The target was the conserved phage C-terminal domain-containing protein from Lactobacillus helveticus, possibly just one domain of it.

Target sequence: AYNGFNLDYQVDQLHKMLNSKTGKHYPITNQRPLIEQRLKEGFTLYDFEKAIDYLIQHQQEISLNDLIVHLPDYLNKINSN

Starting antibody Fv, numbered sequentially along each chain: VH: EVQLVESGGGLVQPGGSLRLSCEASEITLKYYGSNWVRQAPGKGLEWVSIIWYRGVTSYADSVKGRFTISRDNSKNTMYLQMNSLRAEDTAVYYCARLKGIFLLAFWGQGTLVTVSS VL: QSVLTQPPSVSAAPGQKVTISCSGSSSNIGSRYVSWYQQLPGTAPKLLIYDNSNRPSGIPDRFSGSKSGTSATLGITGLQTGDEADYYCGTWDLSLETGVFGGGTKLTVL

All structures and binding effects here were computed, not measured, and the predictions may be mistaken.

The first mutant, light Glu97Asp, ranked level with the starting design, which stayed the incumbent. Neither acid made a steady contact with the target from this CDR-L3 position, so shortening the side chain probably mattered little. Elsewhere, heavy Ile101 slipped off target Gln37 at no evident cost.

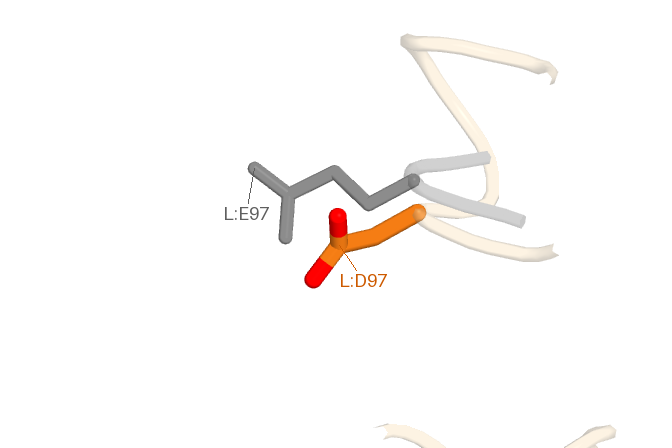
Light Glu97Asp is shown with no target residue near enough to draw; in the close-ups, old side chains are gray, new ones orange and target residues blue. Throughout, dashed lines are the polar contacts of just the one model drawn; the text counts only contacts that most of the models share.

Heavy Gly100Asp was predicted to bind more weakly and was dropped. The glycine, in CDR-H3, had made a backbone hydrogen bond to target Arg38, whereas the aspartate rested against target Val69. The salt bridge from heavy Lys99 to target Asp73 also disappeared, as did the contact of heavy Tyr31 with target Phe43. A carboxylate is a poor partner for valine, and adding a side chain may have disturbed the way the loop sat.

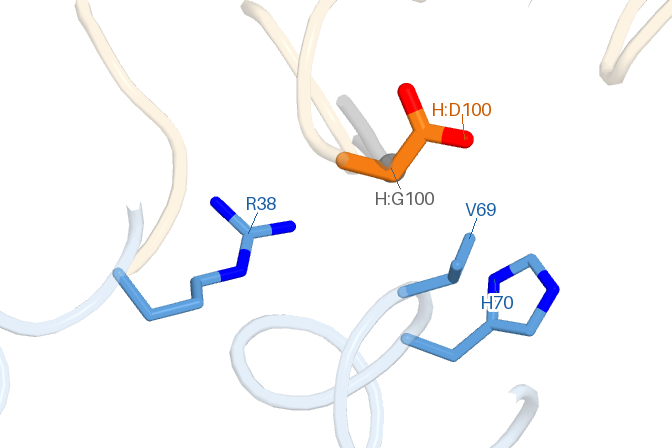
Heavy Gly100Asp is shown with target Arg38, Val69 and His70.

Light Arg32Asn was predicted to be tolerated but offered no gain, so the arginine stayed. From CDR-L1 it had lain against target Leu34 and Gln37 and hydrogen-bonded to the latter, while the shorter asparagine only grazed Leu34. Heavy Ile101 lost Gln37, and light Tyr33 lost its hydrogen bond to target Asn65. Light Leu94 moved against Gln37, which may have offset some of this.

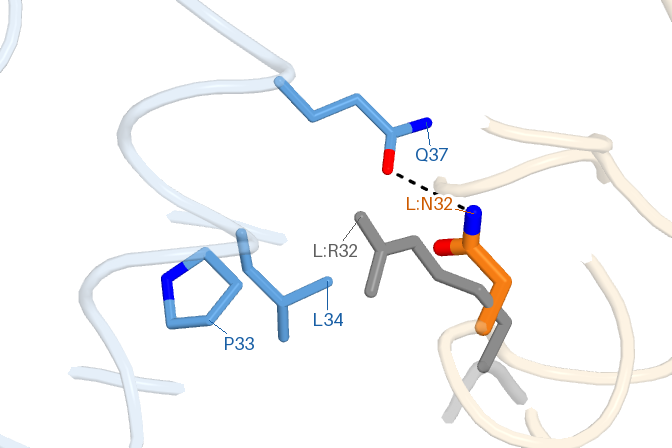
Light Arg32Asn is shown with target Pro33, Leu34 and Gln37.

Heavy Trp52Tyr + heavy Val56Ile + light Leu94Thr came out ahead in the prediction and became the incumbent. In CDR-H2, heavy Trp52 had leaned on target Glu41 and Phe43. The tyrosine gave up Phe43 but kept the Glu41 contact and added a hydrogen bond to it, a natural pairing of hydroxyl and carboxylate. Heavy Ile56 lay against Glu41 as the valine had, with one more carbon to offer. In CDR-L3, light Leu94 had only brushed target Gln37, and the threonine had no steady contact. A better fit around Glu41 was a plausible source of the gain, but none of the changes was tested alone.

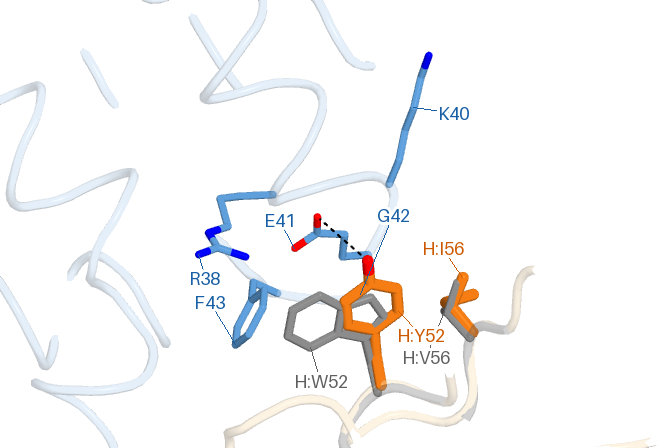
Heavy Trp52Tyr and heavy Val56Ile are shown with target Arg38, Lys40, Glu41, Gly42 and Phe43.

With heavy Thr28Gln, the design ranked far lower than the incumbent. The threonine, in CDR-H1, had hydrogen-bonded through its backbone to target Asn76, which the glutamine hardly reached. The backbone bonds from heavy Lys30 and Tyr31 to Asn76 went too, and new contacts of heavy Tyr31 with target Asn79 and heavy Tyr53 with target Phe43 did not make up the difference. The short, branched threonine may have helped hold the loop in a shape that presented its backbone to Asn76.

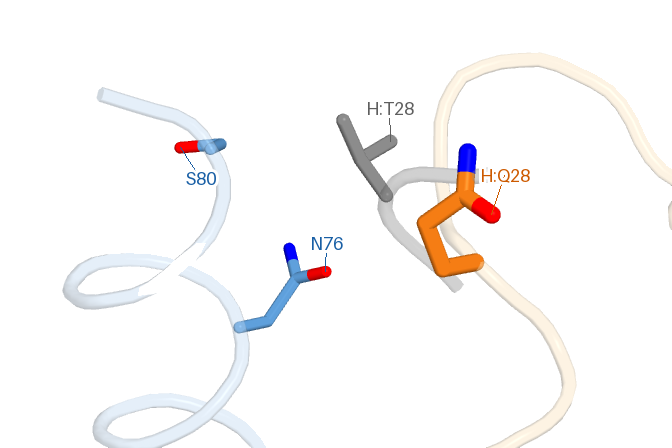
Heavy Thr28Gln is shown with target Asn76 and Ser80.

Light Arg32Ser came out behind in the prediction. Serine lost the arginine's hydrogen bond to target Gln37 and kept only a glancing touch on Leu34. Across the interface, heavy Lys30 and Tyr31 lost their backbone bonds to target Asn76, and Tyr31 traded target Phe43 for Asn79. Heavy Tyr53 picked up Phe43, and light Tyr33 gained a hydrogen bond to target Asp66. Asparagine had shed the same local contacts without penalty in the starting design, so the wider shift seemed the likelier cause.

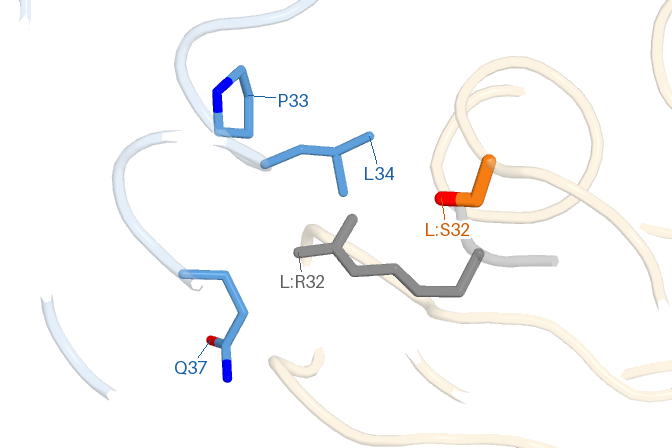
Light Arg32Ser is shown with target Pro33, Leu34 and Gln37.

Heavy Arg54Tyr was predicted to be severely damaging. The CDR-H2 arginine had formed a salt bridge with target Asp47. Tyrosine hydrogen-bonded to that aspartate and lay against it and the target's loop residues Gly42 and Phe43, but it could not supply a positive charge. The hydrogen bonds from heavy Thr28 to target Asn76 and from light Arg32 to target Gln37 were lost, along with heavy Tyr31's contact with Phe43. This suggested that the charge pair was worth more than the ring's extra surface.

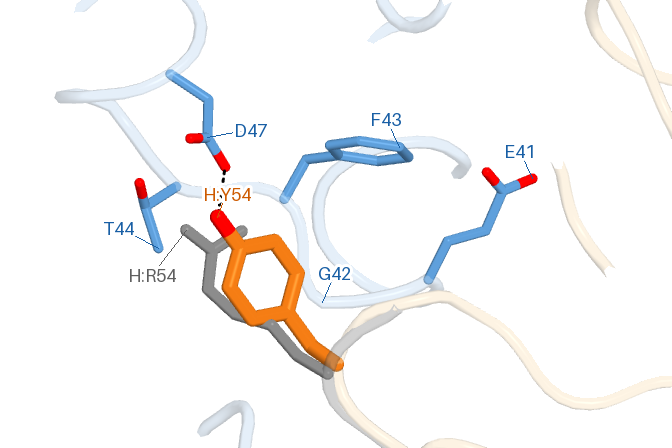
Heavy Arg54Tyr is shown with target Glu41, Gly42, Phe43, Thr44 and Asp47.

The mutant heavy Tyr32Val fell far behind in the prediction. This CDR-H1 tyrosine had covered target Pro72, Asp73 and Asn76 and hydrogen-bonded to Asp73. The mutant could not be placed reliably on the target, so its contacts were unknown. Valine has neither the ring's reach nor its hydroxyl, and probably left this stretch of helix unsupported.

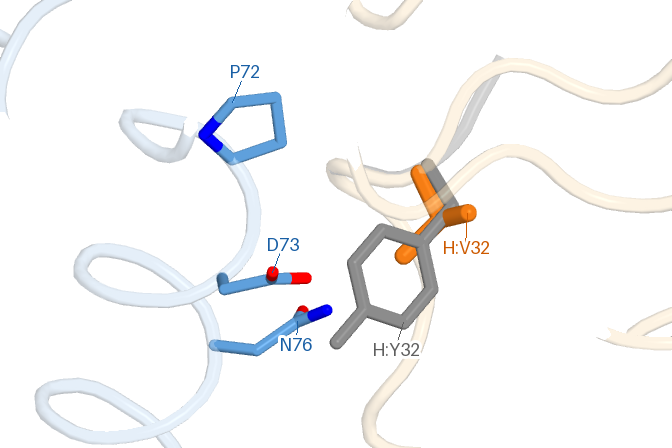
Heavy Tyr32Val is shown with target Pro72, Asp73 and Asn76.

Heavy Ile101Pro ranked lower. The CDR-H3 isoleucine had nestled against target Leu34, Gln37 and Arg38, while proline met only Gln37 and Val69. New contacts appeared from heavy Arg54 to target Gly42, the heavy Lys99 backbone to target Arg38, and light Tyr50 to target His70. However, heavy Ile56 left target Glu41, and light Tyr33 lost its bond to target Asn65. Proline was probably too compact to reach the hydrophobic Leu34, and it also constrains the backbone.

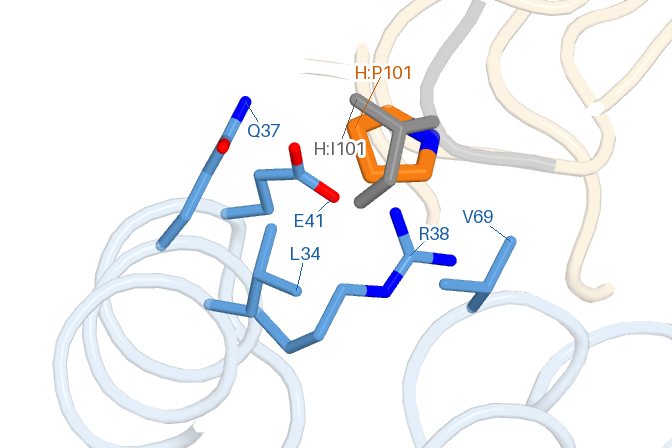
Heavy Ile101Pro is shown with target Leu34, Gln37, Arg38, Glu41 and Val69.

Heavy Leu29Tyr + heavy Gly100Glu + heavy Leu103Tyr was predicted to bind much more weakly. Heavy position 29 only skimmed target Asn76 with either side chain, and position 103 lost its faint contact with target His70. Heavy Gly100 had sat lightly near target Arg38, Val69 and His70. The glutamate pressed on Val69 and His70 and hydrogen-bonded to the histidine, but brought its negative charge close to target Asp73. Heavy Arg54 gained target Gly42, while heavy Thr28 and Lys30 lost their Asn76 bonds and heavy Tyr31 lost target Phe43. Repulsion would fit the earlier result with aspartate at heavy position 100, though either new tyrosine could have contributed.

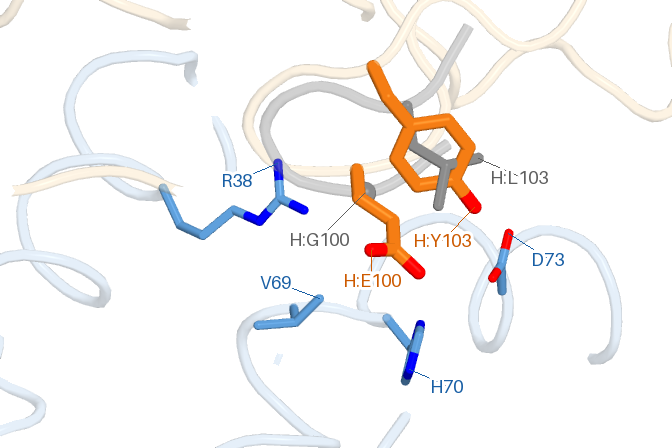
Heavy Gly100Glu and heavy Leu103Tyr are shown with target Arg38, Val69, His70 and Asp73.

Heavy Leu103Met was predicted to bind more tightly, and this mutant took over as the incumbent. Both side chains made only marginal contact with target His70 from CDR-H3, so direct contact did not explain the gain. Light Tyr50, a framework residue, regained the contact with His70 that it had in the starting design. The flexible, unbranched methionine may have let its neighbors settle better around the histidine.

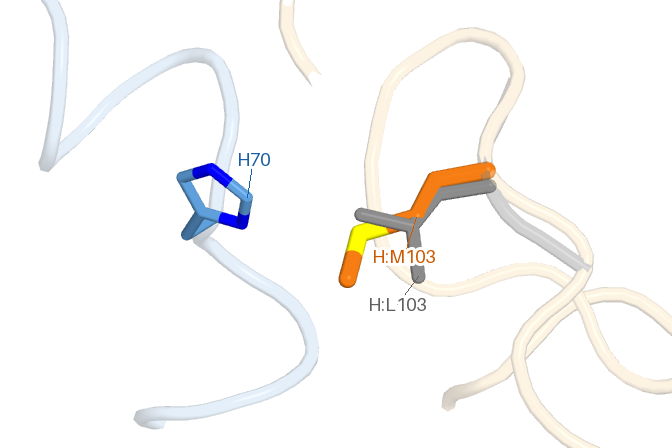
Heavy Leu103Met is shown with target His70.

The combination heavy Tyr52Leu + light Asp51Glu + light Glu97Asp ranked far below the new incumbent. Heavy Leu52 still touched target Glu41 but could not hydrogen-bond to it. In CDR-L2, light Asp51 had hydrogen-bonded to target His70, whereas the longer glutamate merely grazed Val69. Light position 97 lost a faint contact with target Lys40. Heavy Thr28 and Lys30 let go of target Asn76, heavy Tyr31 shifted from target Phe43 to Asn79, heavy Tyr53 met Phe43, and heavy Arg54 bonded to the backbone of target Gly42. Since light Glu97Asp alone had been neutral, the other two changes were the likelier causes, though they could not be separated.

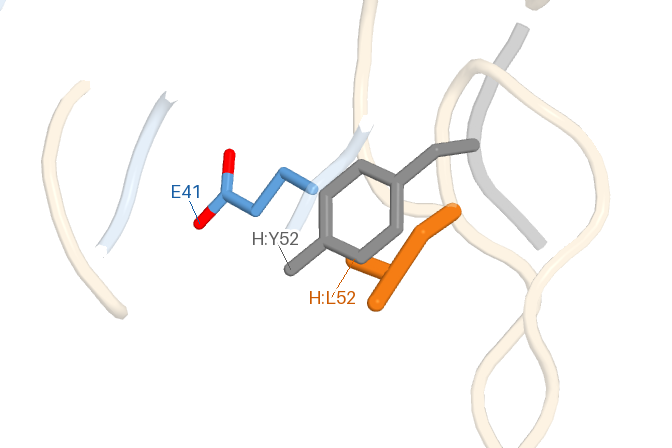
Heavy Tyr52Leu is shown with target Glu41.

Heavy Tyr31Trp + heavy Arg54Pro + heavy Ile101Tyr was predicted to be highly damaging. No dependable binding arrangement emerged, so only the old contacts could be read. Heavy Tyr31 had lain against target Phe43, Pro72, Leu75 and Asn76, with a backbone bond to Asn76. Heavy Arg54 had touched target Thr44 and paired with Asp47, and heavy Ile101 had fitted against target Leu34, Gln37 and Arg38. Proline removed the charge, and the bulkier aromatics may have crowded their sites, but no single change could be blamed.

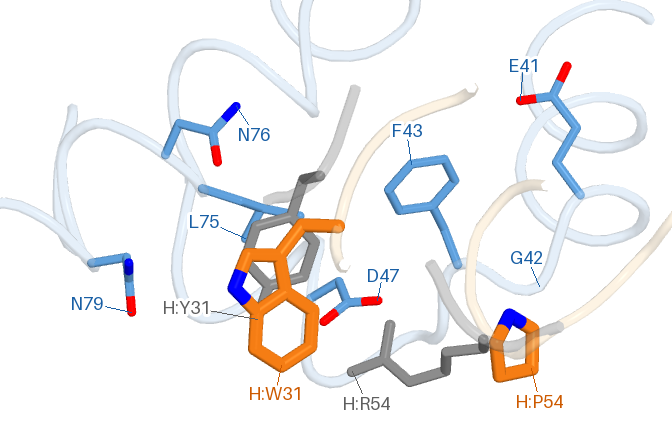
Heavy Tyr31Trp and heavy Arg54Pro, laid onto the incumbent's pose, are shown with target Glu41, Gly42, Phe43, Asp47, Leu75, Asn76 and Asn79.

Heavy Ile101Leu left the ranking essentially unchanged and was not adopted. Leucine kept the isoleucine's contacts with target Leu34, Gln37 and Arg38 and added Val69. Heavy Arg54 gained a hydrogen bond to the backbone of target Gly42, while light Tyr50 came off target His70. The site seemed to accept either branching pattern in an aliphatic side chain of this size.

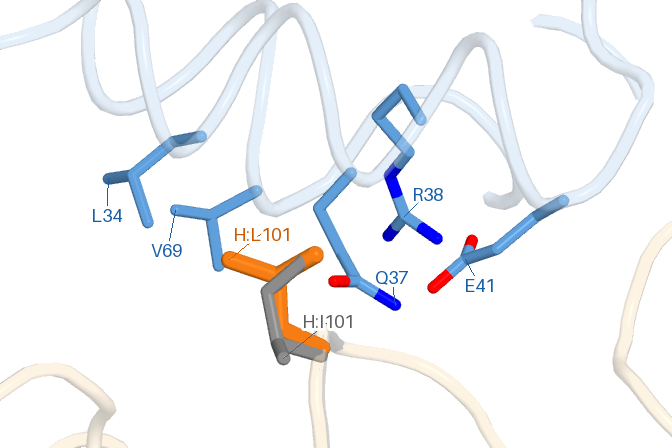
Heavy Ile101Leu is shown with target Leu34, Gln37, Arg38, Glu41 and Val69.

Heavy Leu29Phe + heavy Lys30Ser + heavy Lys99Asp came out far behind in the prediction. Heavy Leu29 had brushed target Asn76 and heavy Lys30 had bonded to it through the backbone, but neither replacement held a steady contact. Heavy Thr28 and Tyr31 lost their backbone bonds to Asn76 as well. In CDR-H3, heavy Lys99's salt bridge with target Asp73 gave way to a close approach of like charges. Heavy Arg54 left target Thr44 and bonded to the Gly42 backbone. Either the disturbed CDR-H1 or the charge reversal could have been responsible.

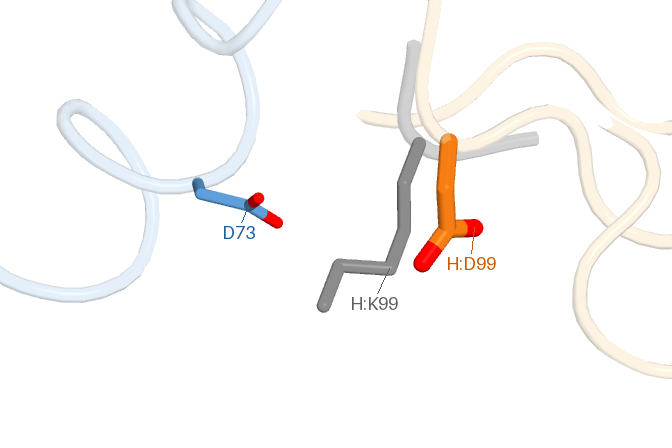
Heavy Lys99Asp is shown with target Asp73.

Heavy Lys99Asp + heavy Ile101Leu + light Glu97Asp was predicted to be tolerated, ranking alongside the incumbent without replacing it. Heavy Asp99 again sat near target Asp73 with no salt bridge. Heavy Leu101 touched target Leu34, Arg38 and Val69 but not Gln37, and light Asp97 lost the faint contact with target Lys40. Heavy Thr28 and Lys30 lost their bonds to target Asn76, although heavy Tyr31 kept its own. Tyr31 moved from target Phe43 to Asn79, and heavy Tyr53 gained target Phe43 and Leu75, perhaps in compensation. The salt bridge was therefore dispensable in this setting, which pointed toward the CDR-H1 changes as the main problem in the previous mutant.

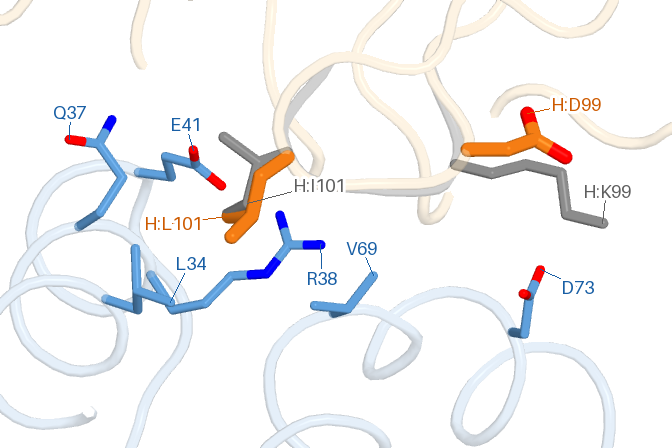
Heavy Lys99Asp and heavy Ile101Leu are shown with target Leu34, Gln37, Arg38, Glu41, Val69 and Asp73.

For heavy Ile101Val, predicted binding was much weaker. Valine is only one carbon smaller than isoleucine, yet it lost target Leu34, Gln37 and Arg38 and rested on Val69 alone. Together with the proline and leucine results, this suggested that the side chain needed enough length to reach Leu34 and Arg38.

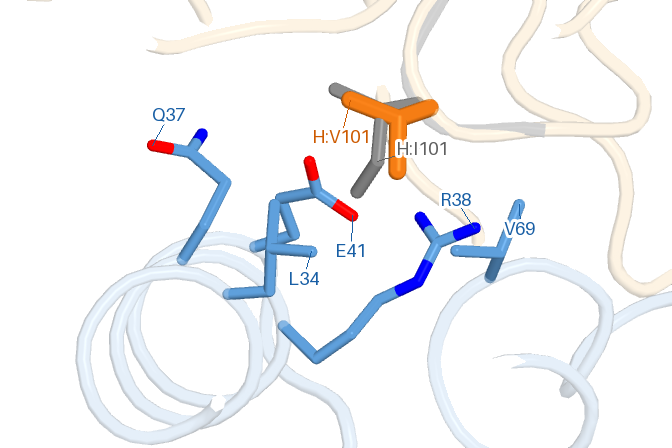
Heavy Ile101Val is shown with target Leu34, Gln37, Arg38, Glu41 and Val69.

The best design overall carried heavy Trp52Tyr + heavy Val56Ile + heavy Leu103Met + light Leu94Thr. It ranked far higher than the start, with a confidently predicted interface.

Final sequence: VH: EVQLVESGGGLVQPGGSLRLSCEASEITLKYYGSNWVRQAPGKGLEWVSIIYYRGITSYADSVKGRFTISRDNSKNTMYLQMNSLRAEDTAVYYCARLKGIFMLAFWGQGTLVTVSS VL: QSVLTQPPSVSAAPGQKVTISCSGSSSNIGSRYVSWYQQLPGTAPKLLIYDNSNRPSGIPDRFSGSKSGTSATLGITGLQTGDEADYYCGTWDTSLETGVFGGGTKLTVL

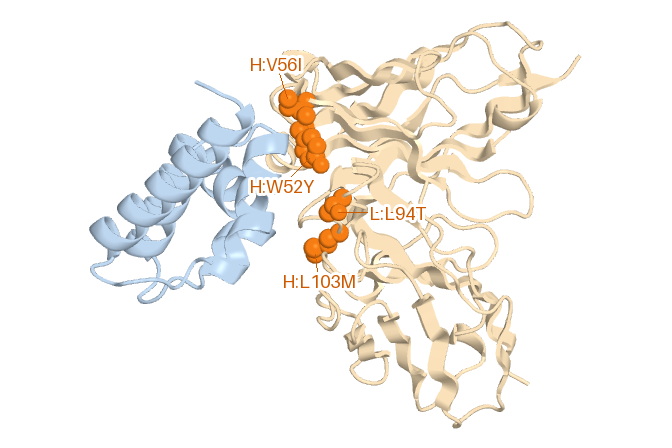
The whole final complex is shown with the target in pale blue, the binder in pale orange and the side chains that differ from the start as orange spheres.

Against this target, the predictions favored a heavy CDR-H1 that presented its backbone to target Asn76, with Thr28 in place, Tyr31 against the largely hydrophobic target patch of Phe43, Pro72 and Leu75, and Tyr32 hydrogen-bonding to target Asp73. They favored a positive charge at heavy position 54 for target Asp47, and an isoleucine or leucine at heavy position 101 for target Leu34 and Arg38. Heavy Tyr52 and Ile56 around target Glu41 were favored as part of a joint change, and methionine was preferred to leucine at heavy position 103. On the light chain, the best design kept Tyr50 and Asp51 on target His70, Tyr33 on Asn65 and Val69, and Arg32 and Trp92 on Gln37.

The predictions left some freedom at light position 97, allowed asparagine but not serine at light position 32, and in one combination accepted the loss of the heavy Lys99 salt bridge. They argued against acids at heavy position 100, shorter side chains at heavy position 101, giving up the heavy Tyr32 ring or the heavy Arg54 charge, and changes that pulled the heavy CDR-H1 backbone entirely away from target Asn76.